Nanobody designs against an archaeal dinitrogenase iron-molybdenum cofactor biosynthesis domain

The nanobody covers a mostly helical surface of this Desulfurococcaceae protein, where leucines and valines lie among acidic side chains, bordered by loops and a strand. Structures and outcomes are all computed, with each effect inferred by comparing modelled interfaces, and nothing is measured.

Target: MGSVIMTCKGEFIVSYDEADELVVYDMDVKKIVYRLRKPQNPLLLEDVLEGLDPWVIVSEYISPEVSEVLRDMGVKIELTKKREVREFVAEVFA

Starting nanobody: DVQLVESGGGLVQPGGSLRLSCAASGDTSGIKVLGWYRQAPGKQRELVATISKRGRALYADSVKGRFTISRDNAKNTVYLQMNSLRPEDTAVYYCNAQRSPSRSSIESYWGQGTLVTVSS

Computed backbone of the complex, before any changes:
Amino acid sequence: MGSVIMTCKGEFIVSYDEADELVVYDMDVKKIVYRLRKPQNPLLLEDVLEGLDPWVIVSEYISPEVSEVLRDMGVKIELTKKREVREFVAEVFA
Amino acid sequence: DVQLVESGGGLVQPGGSLRLSCAASGDTSGIKVLGWYRQAPGKQRELVATISKRGRALYADSVKGRFTISRDNAKNTVYLQMNSLRPEDTAVYYCNAQRSPSRSSIESYWGQGTLVTVSS
């Protein structure tokens, strides 16, 4: 099925630019399955997320340029305030 | 191992144009992105433009509308068309290639640079 990508630093969902990790939640398995290093060049997102079927990315903020890259990949963008990954997952995917 | 060779730098008047080229050779099979960075004296190297294998380009704000990056995937060559050049574009321009053999393995390669001088 699809996966949900969260842009994270430590235990928090933060803005894309602040984040150093991409946390991958698998909608079929219903848990976090990967914590991936965020590529410095956003054009590498397609390669980093290959095979994971990313359909939405959750972030505090994503710049227009990165948003276009994600849109070209067919990835939807959902914005949230800075918050703990565990809290978000428990609230949204319960 | 990837080797990158830049060409096309030179001296040009403000408002002029230059076209940079960079040919990649060696183990080019994993190259995903190609790009141009620049470094002016006393400054840090900064991204100018980058382009994916599919042709999606990103530009630094300072060059948008004036510079165009393109690539020829068959030749593993990247180009930078620089129009409406300004004195602040003066820098050594470096070609960069990034290979991604796997999701967790990103390798970066650099050329030796080509000088662009924009002066009256």
């Amino acid at each position: 099925m699809g996966s949900v990508i969260m842009t994270c630093k430590g235990e928090f969902i933060v803005s894309y630019d602040e984040a150093d990790e991409l946390v991958v939640y698998d909608m079929d398995v219903k848990k976090i399955v990967y914590r991936l290093r965020k590529p410095q060049n956003p054009l590498l997102l397609e390669d980093v997320l290959e095979g994971l079927d990313p359909w939405v990315i959750v972030s505090e903020y994503i710049s227009p340029e990165v948003s276009e890259v994600l849109r070209d990949m067919g990835v939807k963008i959902e914005l949230t305030k800075k918050r703990e990954v565990r809290e978000f997952v428990a609230e949204v995917f319960a | 191992d990837v080797q990158l060779v830049e060409s096309g730098g030179g001296l040009v008047q403000p408002g002029g144009s230059l076209r940079l080229s960079c040919a990649a050779s060696g183990d080019t099979s994993g190259i995903k992105v190609l790009g141009w960075y620049r470094q002016a004296p006393g400054k840090q190297r900064e991204l100018v433009a980058t382009i994916s294998k599919r042709g999606r380009a990103l530009y630094a704000d300072s060059v948008k509308g004036r510079f165009t990056i393109s690539r020829d995937n068959a030749k593993n060559t990247v180009y930078l068309q620089m129009n409406s050049l300004r004195p602040e574009d003066t820098a050594v321009y470096y070609c960069n290639a990034q290979r991604s053999p796997s999701r967790s393995s990103i390798e970066s390669y650099w050329g030796q640079g080509t000088l662009v001088t924009v002066s009256s």

Numbering is sequential along each chain, with no antibody scheme. Each design applies its edits to the best design so far, initially the starting nanobody, and is compared with it.

Design 1. The predicted effect of Ser52Gly+Leu58Tyr on target engagement is a large reduction. Both CDR2 residues originally rest on target Leu43, and binder Leu58 also meets target Pro42 and Glu65. The variant has no reliable pose. Glycine may remove support, or tyrosine may crowd the patch.

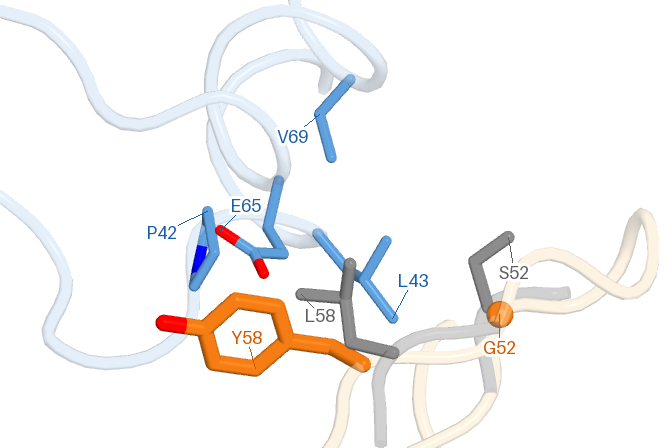
Leu58Tyr and Ser52Gly near target Pro42, Leu43, Glu65 and Val69, with old side chains gray, new ones orange and target residues blue. Each close-up shows one of several predicted models, with close polar atoms joined by dashes; the text goes by what most predictions agree on, which may be fewer bonds.

Design 2. Val33Pro+Arg103Ile appears, in the model, to disfavor binding strongly. Binder Val33 in CDR1 covers target Leu43 and Leu44. Binder Arg103 in CDR3 lies against target Leu36, Val48 and Leu52 and hydrogen-bonds to the backbone of Val48 and Glu50. Isoleucine cannot supply those bonds and proline may distort CDR1, but the placement is too uncertain to tell.

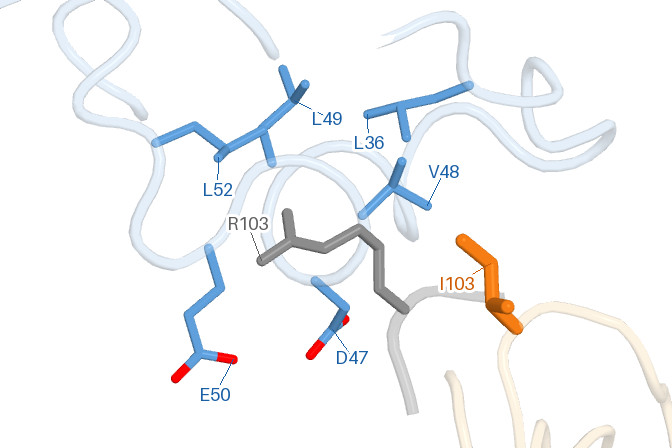
Arg103Ile laid onto the earlier pose, beside target Leu36, Val48, Glu50 and Leu52.

Design 3. Consider Lys32Leu+Gln98His, which is predicted to worsen binding. In CDR1, leucine keeps the lysine's contact with target Leu44 and Asp47 but loses its salt bridge to Asp47. In CDR3, histidine settles on target Leu44, which glutamine only grazed. The lost charge pairing may outweigh that packing.

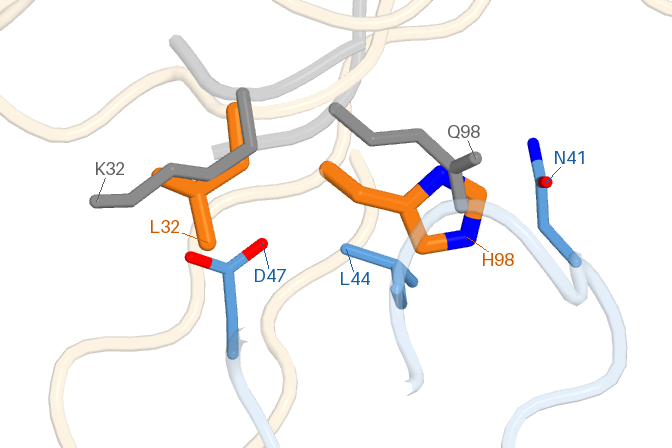
Lys32Leu and Gln98His with target Asn41, Leu44 and Asp47.

Design 4. Applied to the best design so far, Leu58Tyr+Ser100His heavily disfavors predicted binding. Binder Ser100 in CDR3 only brushes target Asp47, and the variant finds no dependable pose. Tyrosine at 58 is shared with design 1, suggesting a poor fit beside target Pro42 and Leu43, though neither design isolates it.

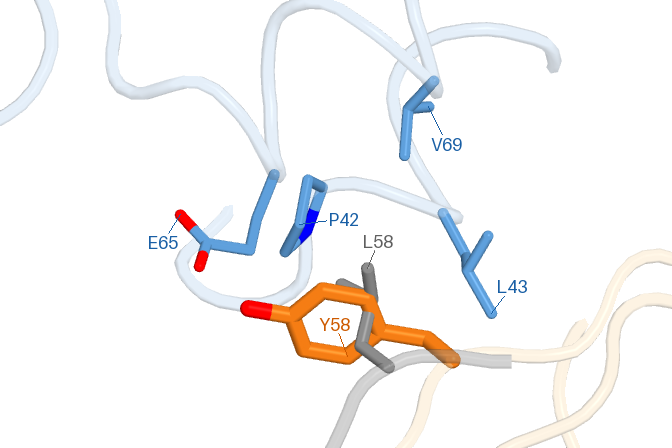
Leu58Tyr with target Pro42, Leu43, Glu65 and Val69.

Design 5. Introduced into the binder, Leu34Met+Glu107Leu gives a computed affinity that is roughly conserved. Neither position, in CDR1 and CDR3 respectively, touches the target consistently before or after, which probably explains the indifference. The edits are not kept.

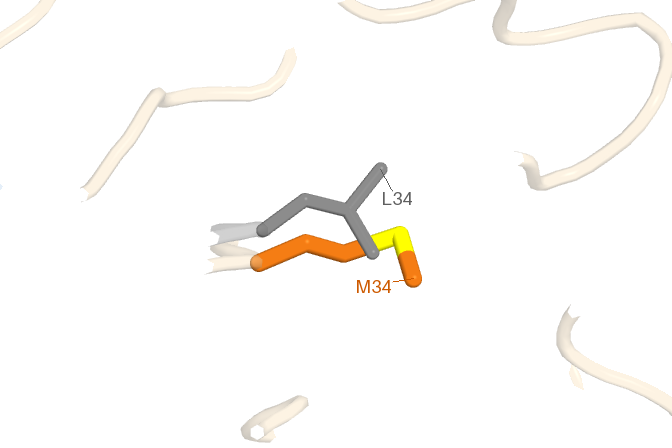
Leu34Met, with no target residue close enough to draw.

Design 6. After Arg56Asn+Leu58Asn, the binder is expected to show a large loss in affinity. Binder Arg56 in CDR2 lies across target Leu43, Glu68 and Val69 and forms a salt bridge with Asp72. No convincing pose remains, perhaps because short polar asparagines cover the target's Leu43 and Val69 poorly.

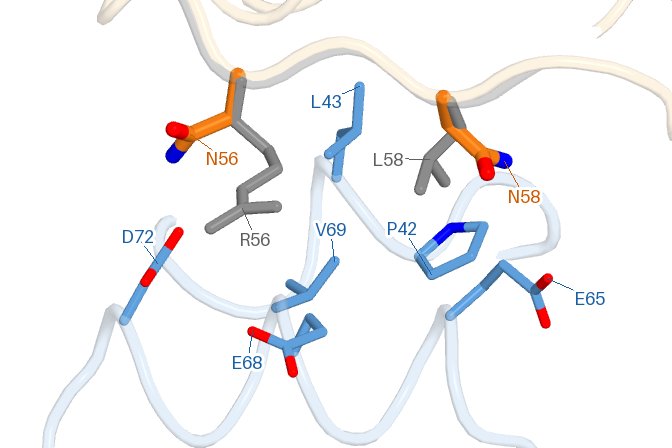
Arg56Asn and Leu58Asn laid onto the earlier pose, near target Leu43, Glu65, Val69 and Asp72.

Design 7. With Thr50Trp+Ser52Ile, modelled target engagement is greatly reduced. Binder Thr50 in CDR2 hydrogen-bonds to target Asn41 and, like binder Ser52, touches target Leu43. The variant cannot be placed reliably. These small residues may occupy a space too tight for the added bulk.

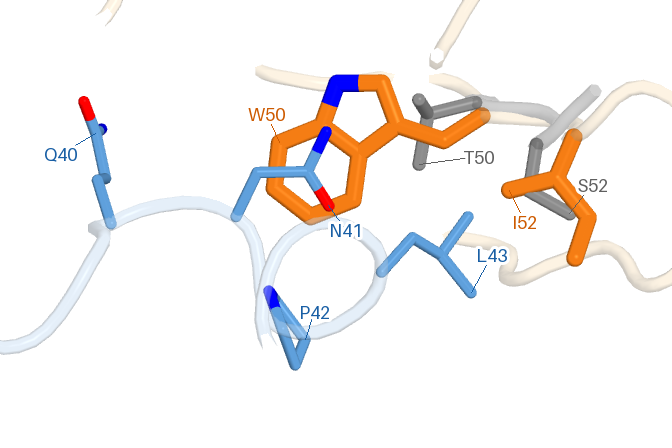
Thr50Trp and Ser52Ile with target Gln40, Asn41, Pro42 and Leu43.

Design 8. Taken as a pair, Arg56His+Arg103Tyr appears to weaken predicted binding severely, and no trustworthy pose emerges. Rings replace flexible arginines at opposite ends of the site, by target Asp72 and Val48. Tyrosine is unlikely to reproduce the backbone hydrogen bonds of binder Arg103, but either edit could be responsible.

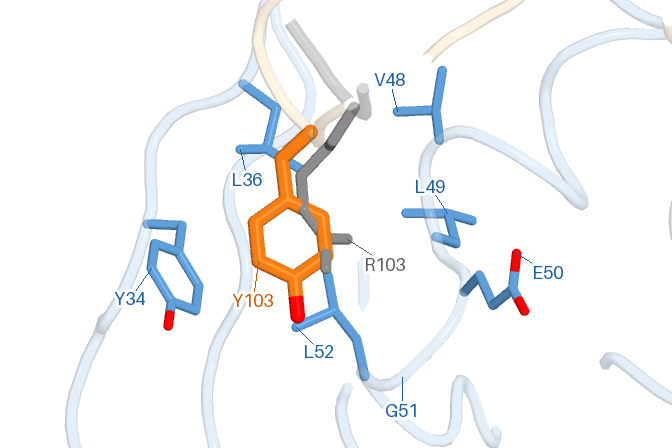
Arg103Tyr with target Leu36, Val48, Glu50 and Leu52.

Design 9. Consider Lys53Arg+Gln98Tyr, which is predicted to improve binding. Binder position 53 in CDR2 makes no steady contact with either side chain. Where glutamine merely skimmed target Asn41 and Leu44, tyrosine lies against both and against Gln40, to which it also hydrogen-bonds. The ring plausibly drives the gain, even as binder Arg56 leaves target Val69. Both edits are carried forward.

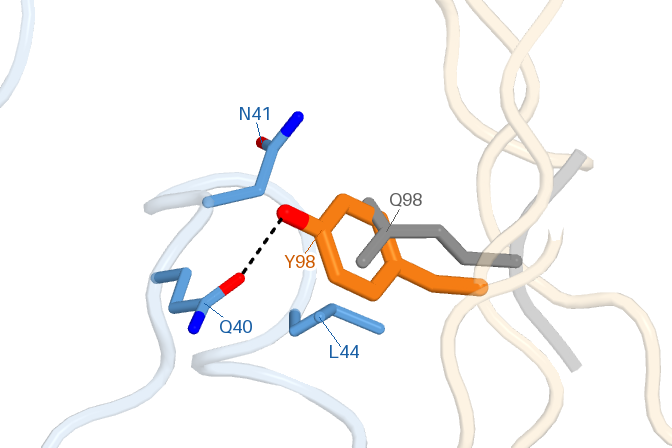
Gln98Tyr with target Gln40, Asn41 and Leu44.

Design 10. Applied to the new best design, Ser52Leu+Arg54Asn disfavors binding in the model. Leucine touches target Leu43 as serine did, while asparagine gives up the arginine's now faint contact with target Glu46. Binder Arg56 slips off target Leu43, and binder Tyr98 loses its bond to target Gln40. Extra bulk may shift the fit, and losing a positive charge may hurt on this acidic surface.

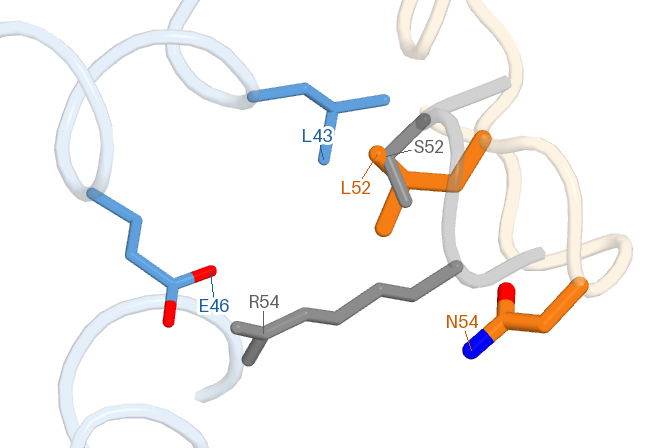
Ser52Leu and Arg54Asn with target Leu43 and Glu46.

Design 11. Introduced into the binder, Leu58Ala+Ile106Ser gives a predicted affinity that is badly compromised. Binder Leu58 covers target Leu43, and binder Ile106 in CDR3 covers target Leu44. Shrinking both probably uncovers these leucines, and the model settles on no firm pose.

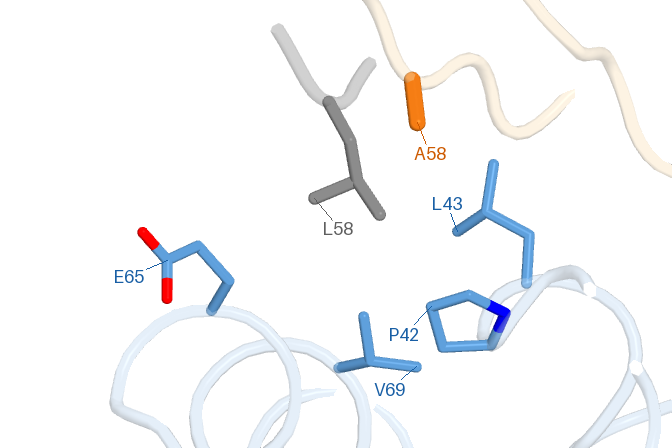
Leu58Ala with target Pro42, Leu43, Glu65 and Val69.

Design 12. After Lys32Trp+Ile51Val, the binder is expected to lose affinity. Tryptophan still touches target Asp47, but a hydrogen bond replaces the salt bridge. Binder position 51 in CDR2 only grazes target Leu43 either way. The missing charge may matter, as may the loss of binder Tyr98's bond to target Gln40.

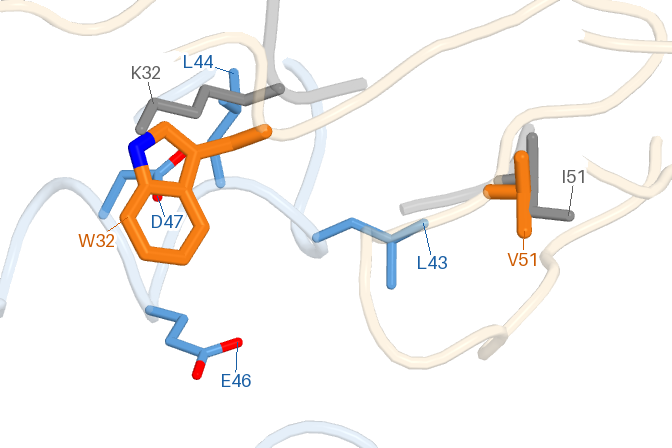
Lys32Trp and Ile51Val with target Leu43, Leu44, Glu46 and Asp47.

Design 13. The computed effect of Lys32Asn+Arg103Ile on target engagement is a reduction. Asparagine also trades the salt bridge with target Asp47 for a hydrogen bond. Isoleucine retains only target Leu52, giving up Leu36, Val48 and the backbone bonds, so arginine's reach and polar tip both seem useful. Binder Tyr98 also loosens from target Gln40 and Asn41.

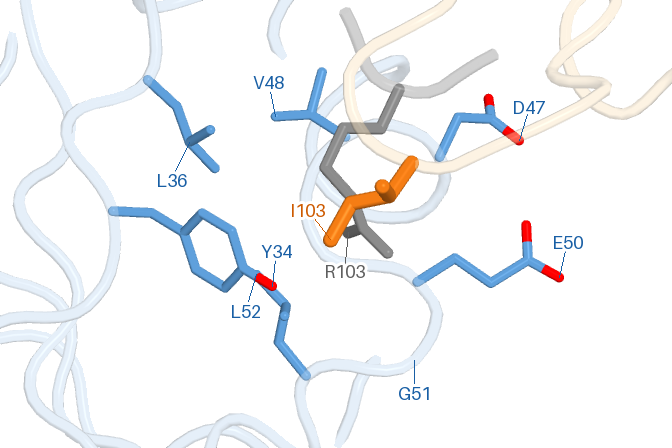
Arg103Ile with target Leu36, Val48, Glu50 and Leu52.

Design 14. Taken together, Arg56Leu+Pro101Leu appears to favor binding in the model. Leucine at 56 gives up salt bridges to target Glu68 and Asp72 but lies against both, along with Leu43 and Val69, suggesting that nonpolar cover can replace charge here. Binder Arg54 now pairs with target Asp72 and binder Ser100 hydrogen-bonds to target Asp47, although binder Tyr98 loses its bond to target Gln40. Position 101 stays clear of the target, but replacing proline may relax CDR3. Both edits are carried forward.

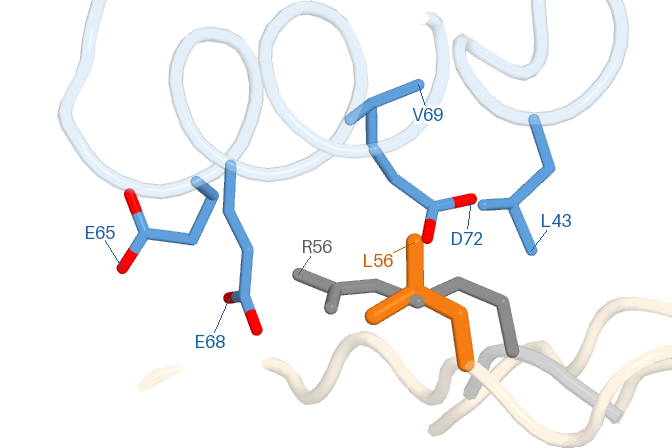
Arg56Leu with target Leu43, Glu68, Val69 and Asp72.

Design 15. Consider Ser100Met+Ser108Gln, which is predicted to improve binding greatly. Methionine trades serine's hydrogen bond to target Asp47 for packing that extends to Val48. Glutamine in CDR3 hydrogen-bonds to target Gln40, where serine made no steady contact, and binder Tyr98 regains its own bond there. Longer reach seems to pay, even though binder Lys32 and framework Lys64 lose their salt bridges to target Asp47 and Glu65. Both edits are carried forward.

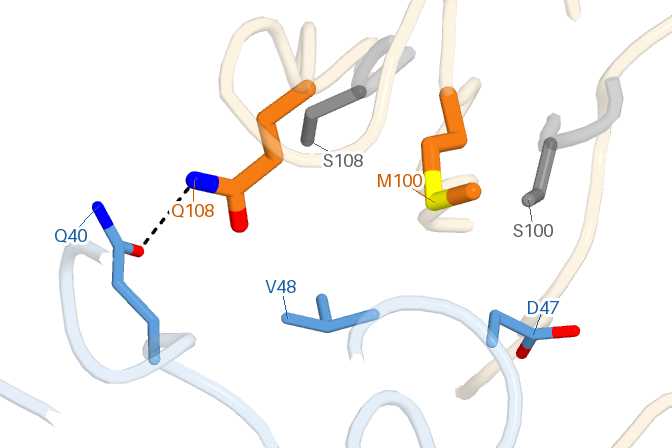
Ser100Met and Ser108Gln with target Gln40, Asp47 and Val48.

Design 16. Applied to the best design so far, Leu58Phe+Tyr98Ala strongly disfavors predicted binding. Phenylalanine keeps target Leu43 and Glu65 but exchanges Val69 for Pro42 and Val66. Alanine abandons target Gln40 and Asn41 and scarcely reaches Leu44. Binder Gln108 also loses target Gln40, while binder Ser52 and Leu56 lose target Leu43 and Val69 respectively. Both the emptied space and the larger ring probably contribute.

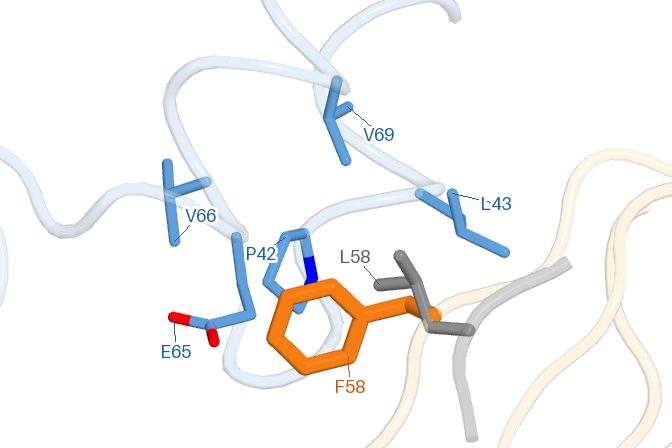
Leu58Phe with target Pro42, Leu43, Glu65, Val66 and Val69.

The best design overall is design 15, which carries Lys53Arg+Arg56Leu+Gln98Tyr+Ser100Met+Pro101Leu+Ser108Gln. It is predicted to bind far better than the starting nanobody, and its interface is modelled with confidence. In this complex, binder Arg53 forms salt bridges with target Glu46, Asp47 and Glu50.

Final nanobody: DVQLVESGGGLVQPGGSLRLSCAASGDTSGIKVLGWYRQAPGKQRELVATISRRGLALYADSVKGRFTISRDNAKNTVYLQMNSLRPEDTAVYYCNAYRMLSRSSIEQYWGQGTLVTVSS

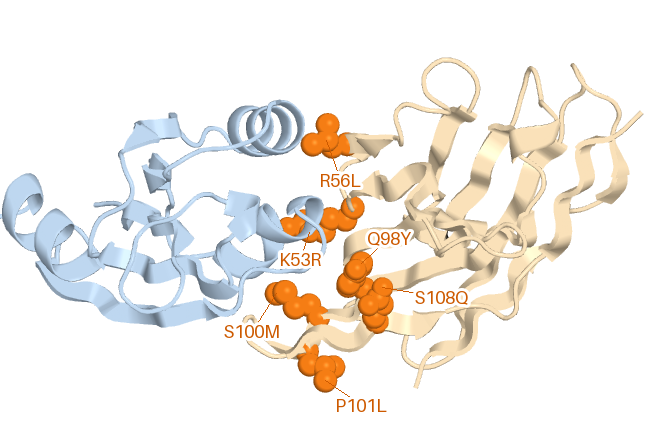
The whole final complex, with the target pale blue, the binder pale orange and side chains that differ from the start as orange spheres.

The predictions favor close nonpolar cover of target Leu43, Leu44, Val48 and Val69, supplied by binder Val33, Leu56, Leu58, Met100 and Ile106, with small residues at binder 50 and 52. Toward target Gln40 they favor side chains that can reach it and hydrogen-bond, namely Tyr98 and Gln108. They also favor binder Arg103 against the target backbone at Val48 and Glu50, and positive charge at binder 32, 53 and 54 near the acidic residues, although individual salt bridges come and go. They disfavor replacing binder Leu58 with aromatic, polar or smaller residues, adding bulk at 50 and 52, stripping the ring from 98, and neutralizing 32 or 103. Every edit comes paired with another, so these single-position preferences remain inferences.